Target, a bacterial reactive intermediate/imine deaminase: MKKLIHTDHAPKALGPYSQAVLDGDTLFLSGQIGIEAETGKFVEGGVEAQTHRVLKNIAAVLEAAAMGMENIVKTTIYLASMEDFQKVNEIYSRYFVKNPPARATVEVARLPLGALVEIEAIARK

Starting nanobody: EVQLVESGGRLVRTGGSLRLSCAASGFTDDIILSGWFRQAPGKEREVVAAINSLAELIWHADFVKGRFTISRDNAKNTVYLQMNSLKPEDTAVYYCAANTVLLSLRSEESYDYWGQGTQVTVSS

Predicted starting complex, target first:
């Protein structure tokens, strides 16, 4: 039986999706972009600021499921431009210091609302 | 050498207030996780409140929500636990704990560094 995960500390789900779904021991997190939960607006500061916000949003969703970043087994990073890879990777590394998850990184034609970066994750108890 | 030193524990009356402090020294990396735990006689140690400084998250256990507040002074590398509306059930040894890596806030296993504890006793 799946369980829907919700927190006010991450952007609201403004569409037909949940912030995350817990099915057994596996948490499937929706992709996050650099939007602040309270304002619904992008953080200022370009891709670096957006990457921090994305990872903070992911951490908030994990907390709502009583999990942490160490529970993440897989991430996918979607970039508006591969030229941002080094900047995103440097910031990303601060959030995955111990036993980093499997990862894919790709450049996409466009991201929601003009985001520069989006990250989705799968976590496990 | 890494140390966490708690202070401020003492005897207080029911309904009273108390602030615990936890001074950190000797860390070469930034502290990312800070937490307060407590252990009452005959009970398991339990998480009371925690801060994830990197994700900017603060968490309080339901049994202290509205009464206790965790906070941090980055300049002094000190974590506080403000304890209001104290009850006899709050009597315990209070431990501060920390880690320099990003792990789960609520799990005792997430914390590599521990203080020696400070006794809080709440009398009727």
């Amino acid at each position: 039986m799946k369980k829907l995960i919700h927190t006010d500390h991450a952007p609201k789900a403004l569409g037909p999706y949940s912030q995350a779904v817990l099915d057994g021991d596996t948490l499937f997190l929706s992709g996050q972009i650099g939007i602040e939960a309270e304002t619904g607006k992008f953080v200022e500061g370009g891709v670096e600021a957006q990457t921090h916000r994305v990872l903070k949003n992911i951490a908030a969703v994990l907390e709502a499921a009583a999990m942490g970043m160490e529970n993440i087994v897989k991430t996918t990073i979607y970039l508006a431009s591969m030229e941002d890879f080094q900047k995103v990777n440097e910031i990303y590394s601060r959030y995955f210091v111990k036993n980093p998850p499997a990862r894919a990184t790709v450049e996409v034609a466009r991201l929601p609302l003009g985001a520069l970066v989006e990250i989705e994750a799968i976590a496990r108890k | 050498e890494v140390q966490l030193v708690e202070s401020g524990g003492r005897l207080v009356r029911t309904g009273g207030s108390l602030r615990l402090s936890c001074a950190a020294s000797g860390f070469t990396d930034d502290i990312i996780l800070s937490g307060w735990f407590r252990q009452a006689p005959g009970k398991e140690r339990e998480v009371v409140a925690a801060i994830n400084s990197l994700a900017e998250l603060i968490w309080h256990a339901d049994f202290v929500k509205g009464r206790f507040t965790i906070s941090r002074d980055n300049a002094k590398n000190t974590v506080y636990l403000q304890m209001n509306s104290l009850k006899p059930e709050d009597t315990a040894v209070y431990y501060c704990a920390a880690n320099t890596v990003l792990l789960s806030l609520r799990s005792e296993e997430s914390y590599d560094y521990w203080g020696q504890g400070t006794q809080v006793t709440v009398s009727s």

The site combines helical target residues (H52, R53, K56, A59, A60, E63, M69, E70, R94, Y95) with loop residues (A66, M67, G68, V97, K98). Numbering is sequential along each chain, with no antibody scheme. All structures and binding effects here are computed rather than measured, and may be mistaken. Each design modifies the best so far, called the template. The first template is the starting nanobody, which has no reliable pose on the target.

## Design 1: R106K

As far as predicted binding goes, R106K in CDR3 is detrimental. Lysine keeps the charge but drops arginine's guanidinium group. Neither version docks convincingly, so contacts can't explain the difference. R106 stays.

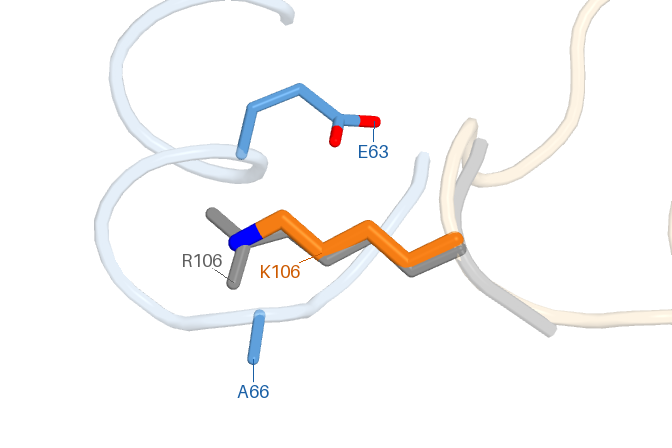
R106K with target E63 and A66, the old side chain in gray, the new in orange and target residues in blue. These views use one predicted model apiece and draw its polar contacts as dashes; a bond that most other predictions lack is treated as absent in the text.

## Design 2: A55V, L103Y

For A55V in CDR2 plus L103Y in CDR3, the computed verdict is detrimental. Both add bulk, but there is still no dependable pose to interpret, and neither is kept.

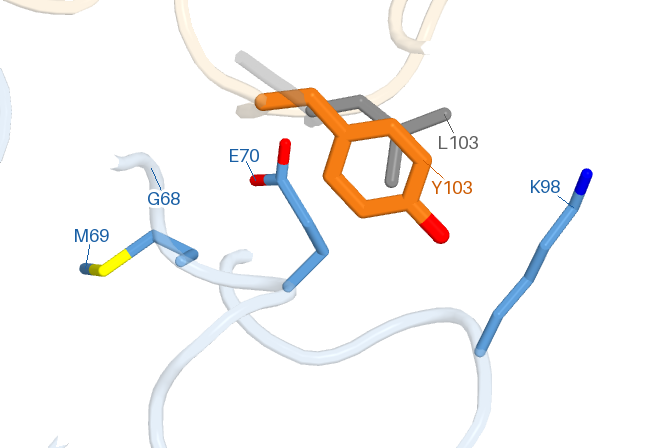
L103Y with target G68, M69, E70 and K98.

## Design 3: V101Y, S104Y

Consider V101Y with S104Y, which improves predicted binding and yields a definite pose. Y101 lies against target V97 and K98. Y104 covers target A66, M67 and G68, while its backbone hydrogen-bonds to target E70. These CDR3 rings plausibly offer the target's loops more surface than valine and serine could. They share the credit, and both enter the template.

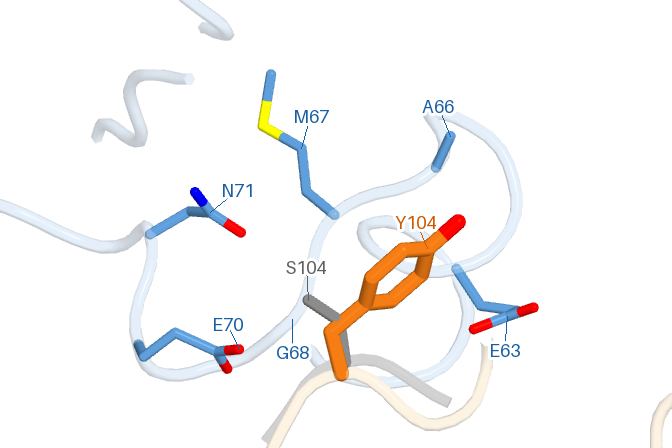
S104Y with target A66, M67, G68 and E70.

## Design 4: L54Y, R106V

In the model, L54Y with R106V is strongly detrimental. The template's L54, in CDR2, rests on target R94 and Y95, while R106 forms a salt bridge with target E63 and hydrogen-bonds to its backbone. Valine's side chain can do neither, and tyrosine may crowd the leucine's spot. The pose becomes uncertain, and both changes are dropped.

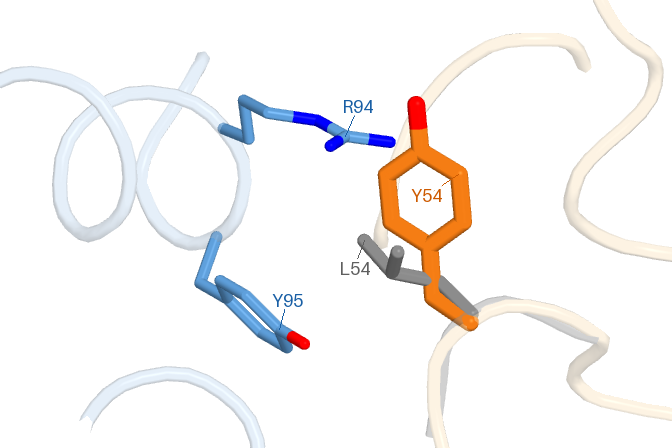
L54Y laid onto the earlier design's pose, with target R94 and Y95.

## Design 5: L102P

The prediction for L102P comes back beneficial. Leucine sits against target M69 and Y95, whereas proline only grazes those residues and E70, so contacts don't account for the gain. Proline may instead stiffen CDR3 in a useful shape. It joins the template.

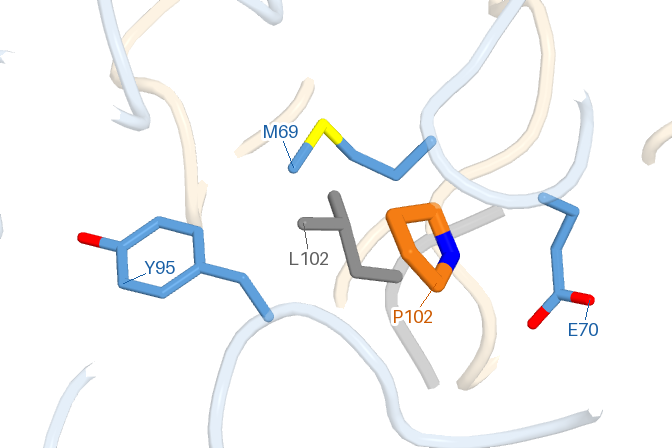
L102P with target M69, E70 and Y95.

## Design 6: Y104D, R106E

Take Y104D with R106E, which sharply worsens predicted binding and leaves no trustworthy pose. The ring over target A66 and M67 disappears, and the charge paired with target E63 is reversed. Acids near target E63 and E70 probably add repulsion too. The template stands.

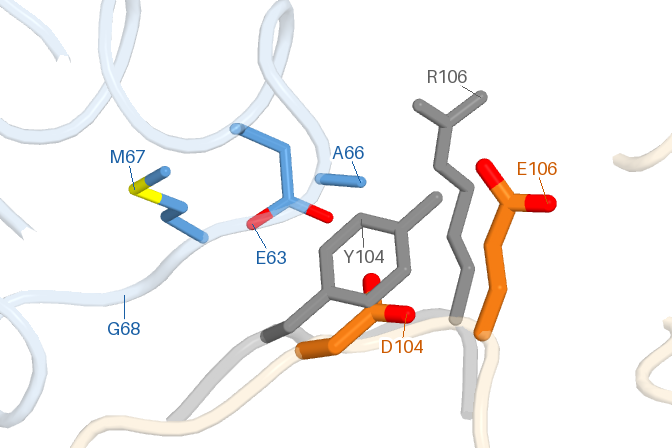
Y104D and R106E laid onto the earlier design's pose, with target E63, A66, M67 and G68.

## Design 7: L103W, L105Y

For modelled binding, L103W with L105Y is very harmful. In the template, L103 leans on target E70 and L105 just brushes target E63. With both aromatics, docking becomes unreliable, perhaps because this stretch of CDR3 can't accommodate one ring or their combined bulk. Both leucines stay.

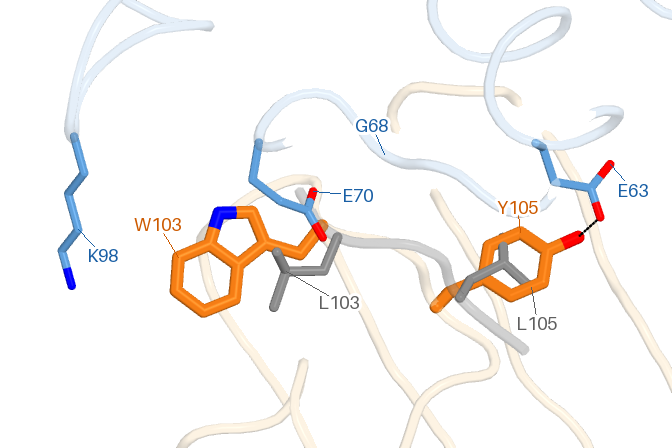
L103W and L105Y with target E63, G68, E70 and K98.

## Design 8: Y104N, L105P

On Y104N plus L105P, the computed verdict is strongly detrimental, with no settled pose. Asparagine lacks the broad face that covers target A66 and M67. Proline replaces a marginal contact with target E63, but may also distort the backbone between binder positions 104 and 106. Neither carries forward.

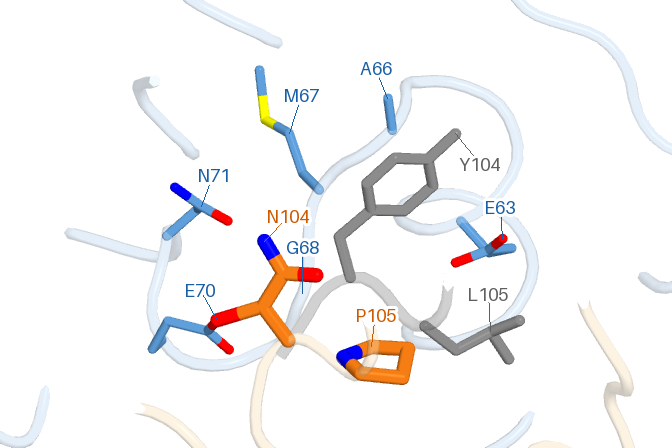
Y104N and L105P with target E63, A66, M67 and G68.

## Design 9: N52D, A55L

Consider N52D with A55L, which is expected to improve binding. Alanine hardly reaches target K56 and A59, while leucine settles against target A59, M69 and Y95, a largely hydrophobic helical patch. Binder position 52 has no stable contact either way, so leucine is the likelier contributor, though it isn't tested alone. Elsewhere, Y104 gains a hydrogen bond to the backbone of target A66, and binder L57 leaves target A60. Both changes enter the template.

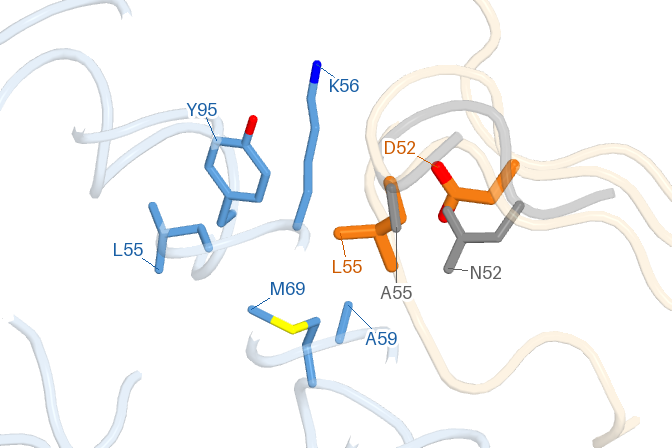
A55L and N52D with the target's own L55, K56, A59, M69 and Y95.

## Design 10: Y101F, P102M

As far as predicted binding goes, Y101F with P102M is highly detrimental. In this template Y101 meets target V97 and K98, and P102 now rests on target Y95. The variant can't be placed reliably. The missing hydroxyl, a looser loop or methionine's length could each be responsible, and both changes are discarded.

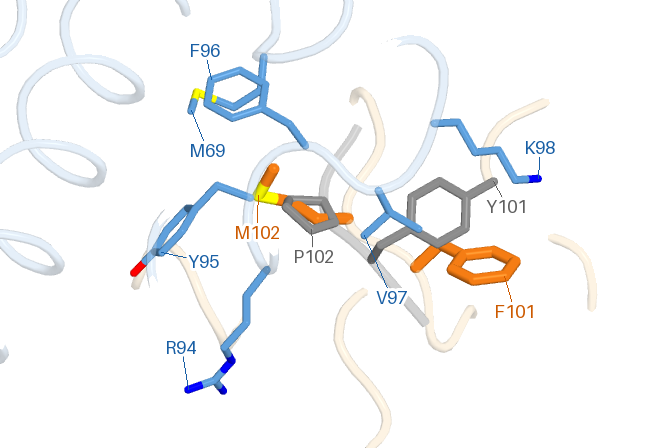
P102M and Y101F with target M69, Y95, V97 and K98.

## Design 11: L103D, L105Y

For L103D plus L105Y, the modelled effect is inconsequential. D103 still contacts target E70 and adds a hydrogen bond to its backbone, while Y105 lies against target E63 and hydrogen-bonds to it. Binder L55 reaches target K56, Y101 reaches target E70, and D112 pairs with target K98.

Losses seem to offset this: binder L55 leaves target M69, E56 loses its salt bridge to target R53, and Y104 loses its bond to target A66. The template is unchanged. Since Y105 is tolerated here, design 7's trouble may lie with W103 or that combination.

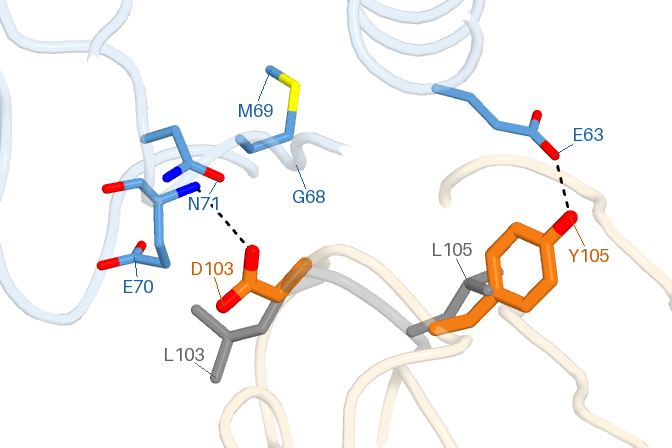
L103D and L105Y with target E63, G68, M69 and E70.

## Design 12: L54S, Y104T

Take L54S with Y104T, which greatly weakens predicted binding. Serine only skims target K56 and Y95, where leucine rests on R94 and Y95. Threonine hydrogen-bonds to target E70 and the G68 backbone, but gives up tyrosine's packing across A66 to G68 and its bond to A66. Binder L57 gains contact with target A59 and A60, and R106 with target A66, yet these additions apparently can't replace the lost packing. Neither change is kept.

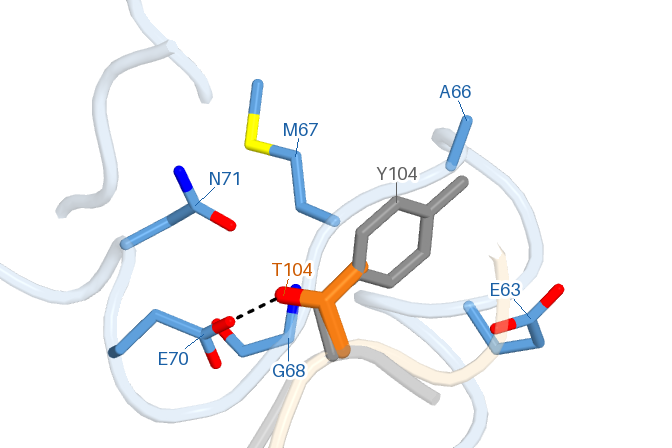
Y104T with target A66, M67, G68 and E70.

## Design 13: I58T, L105M

In predicted binding terms, I58T with L105M is beneficial. Methionine lies along target E63, which leucine scarcely reaches, perhaps because an unbranched chain fits the glutamate's carbons better. Binder position 58 makes no lasting contact before or after, but neighboring L57 now meets target A59 and A60. Either change could be responsible, and both join the template.

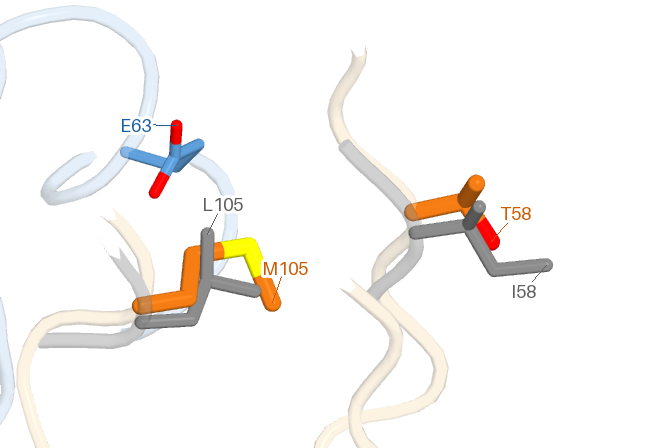
L105M and I58T with target E63.

## Design 14: S53T

The computed verdict on S53T is neutral. Neither side chain at this CDR2 position consistently touches the target, so the extra methyl presumably has little to do. S53 stays.

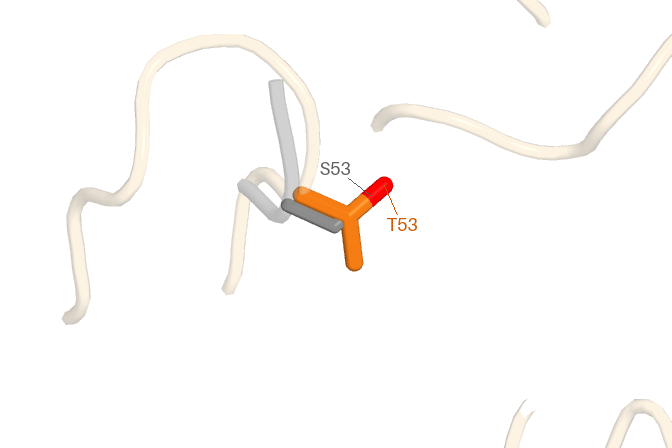
S53T, with no target residue close enough to draw.

## Design 15: L55H

Consider L55H, which makes predicted binding much worse. Histidine touches the same target residues as leucine (A59, M69 and Y95), but binder L54 loses target R94 and P102 loses target Y95. A flat, polar ring probably suits this greasy patch poorly and disturbs its neighbors. L55 stays.

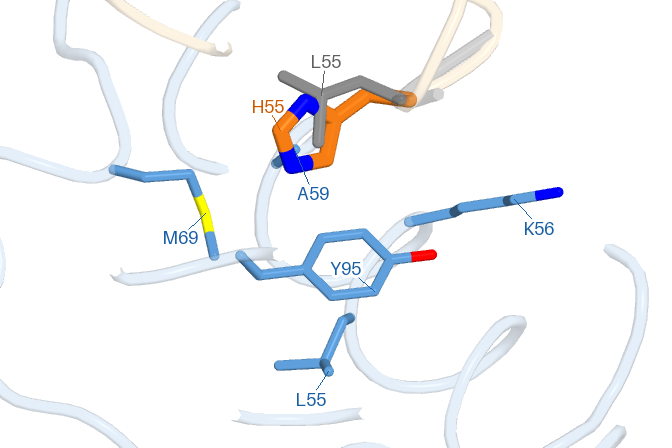
Binder L55H with target L55, K56, A59, M69 and Y95.

## Design 16: L57V, Y101S

As far as modelled binding goes, L57V with Y101S is detrimental. Valine loses leucine's hold on target A59 and A60, and serine keeps only a glancing contact with target V97, losing K98. Both are likely too short. Binder L55 also trades target M69 for K56, E56 loses its salt bridge to target R53, and R106 loses its bond to the target E63 backbone. Neither change is adopted.

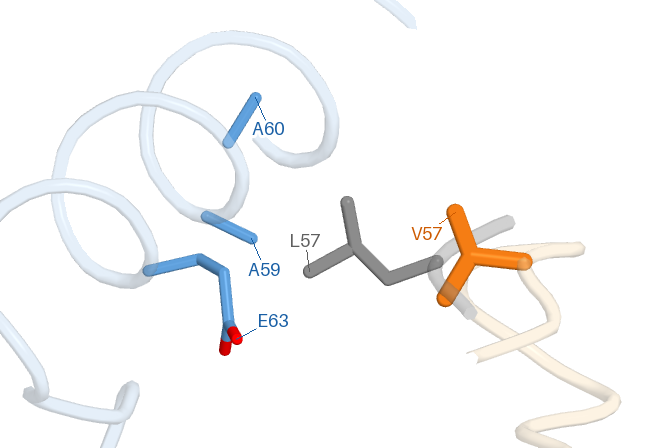
L57V with target A59, A60 and E63.

## What this target wants

The best overall is design 13, predicted to bind far better than the start and with a confidently modelled interface. It carries N52D, A55L, I58T, V101Y, L102P, S104Y and L105M.

Its sequence: EVQLVESGGRLVRTGGSLRLSCAASGFTDDIILSGWFRQAPGKEREVVAAIDSLLELTWHADFVKGRFTISRDNAKNTVYLQMNSLKPEDTAVYYCAANTYPLYMRSEESYDYWGQGTQVTVSS

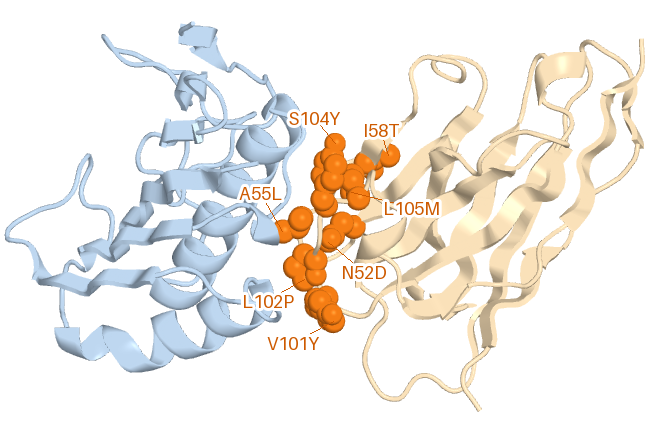
The final complex, target pale blue and binder pale orange, with side chains that differ from the start as orange spheres.

In CDR2, the predictions favor leucines against the target's helices: L54 on R94 and Y95, L55 on A59, M69 and Y95, and L57 on A59 and A60. Among them, the binder's acidic E56 pairs with target R53 and K56.

In CDR3, they favor tyrosines against the target's loops, Y101 on V97 and K98 and Y104 across A66 to G68, with proline at 102 by target Y95. L103 rests on target E70 and M105 on target E63, though these positions also accept aspartate and tyrosine together. R106 supplies the positive partner for target E63.

The predictions disfavor histidine at binder position 55 and, in the starting background, lysine at 106. On evidence from paired changes only, they also argue against small polar residues at 101 or 104, aromatics at 103, replacing L54 or L57, combining F101 with M102, and removing the positive charge at 106.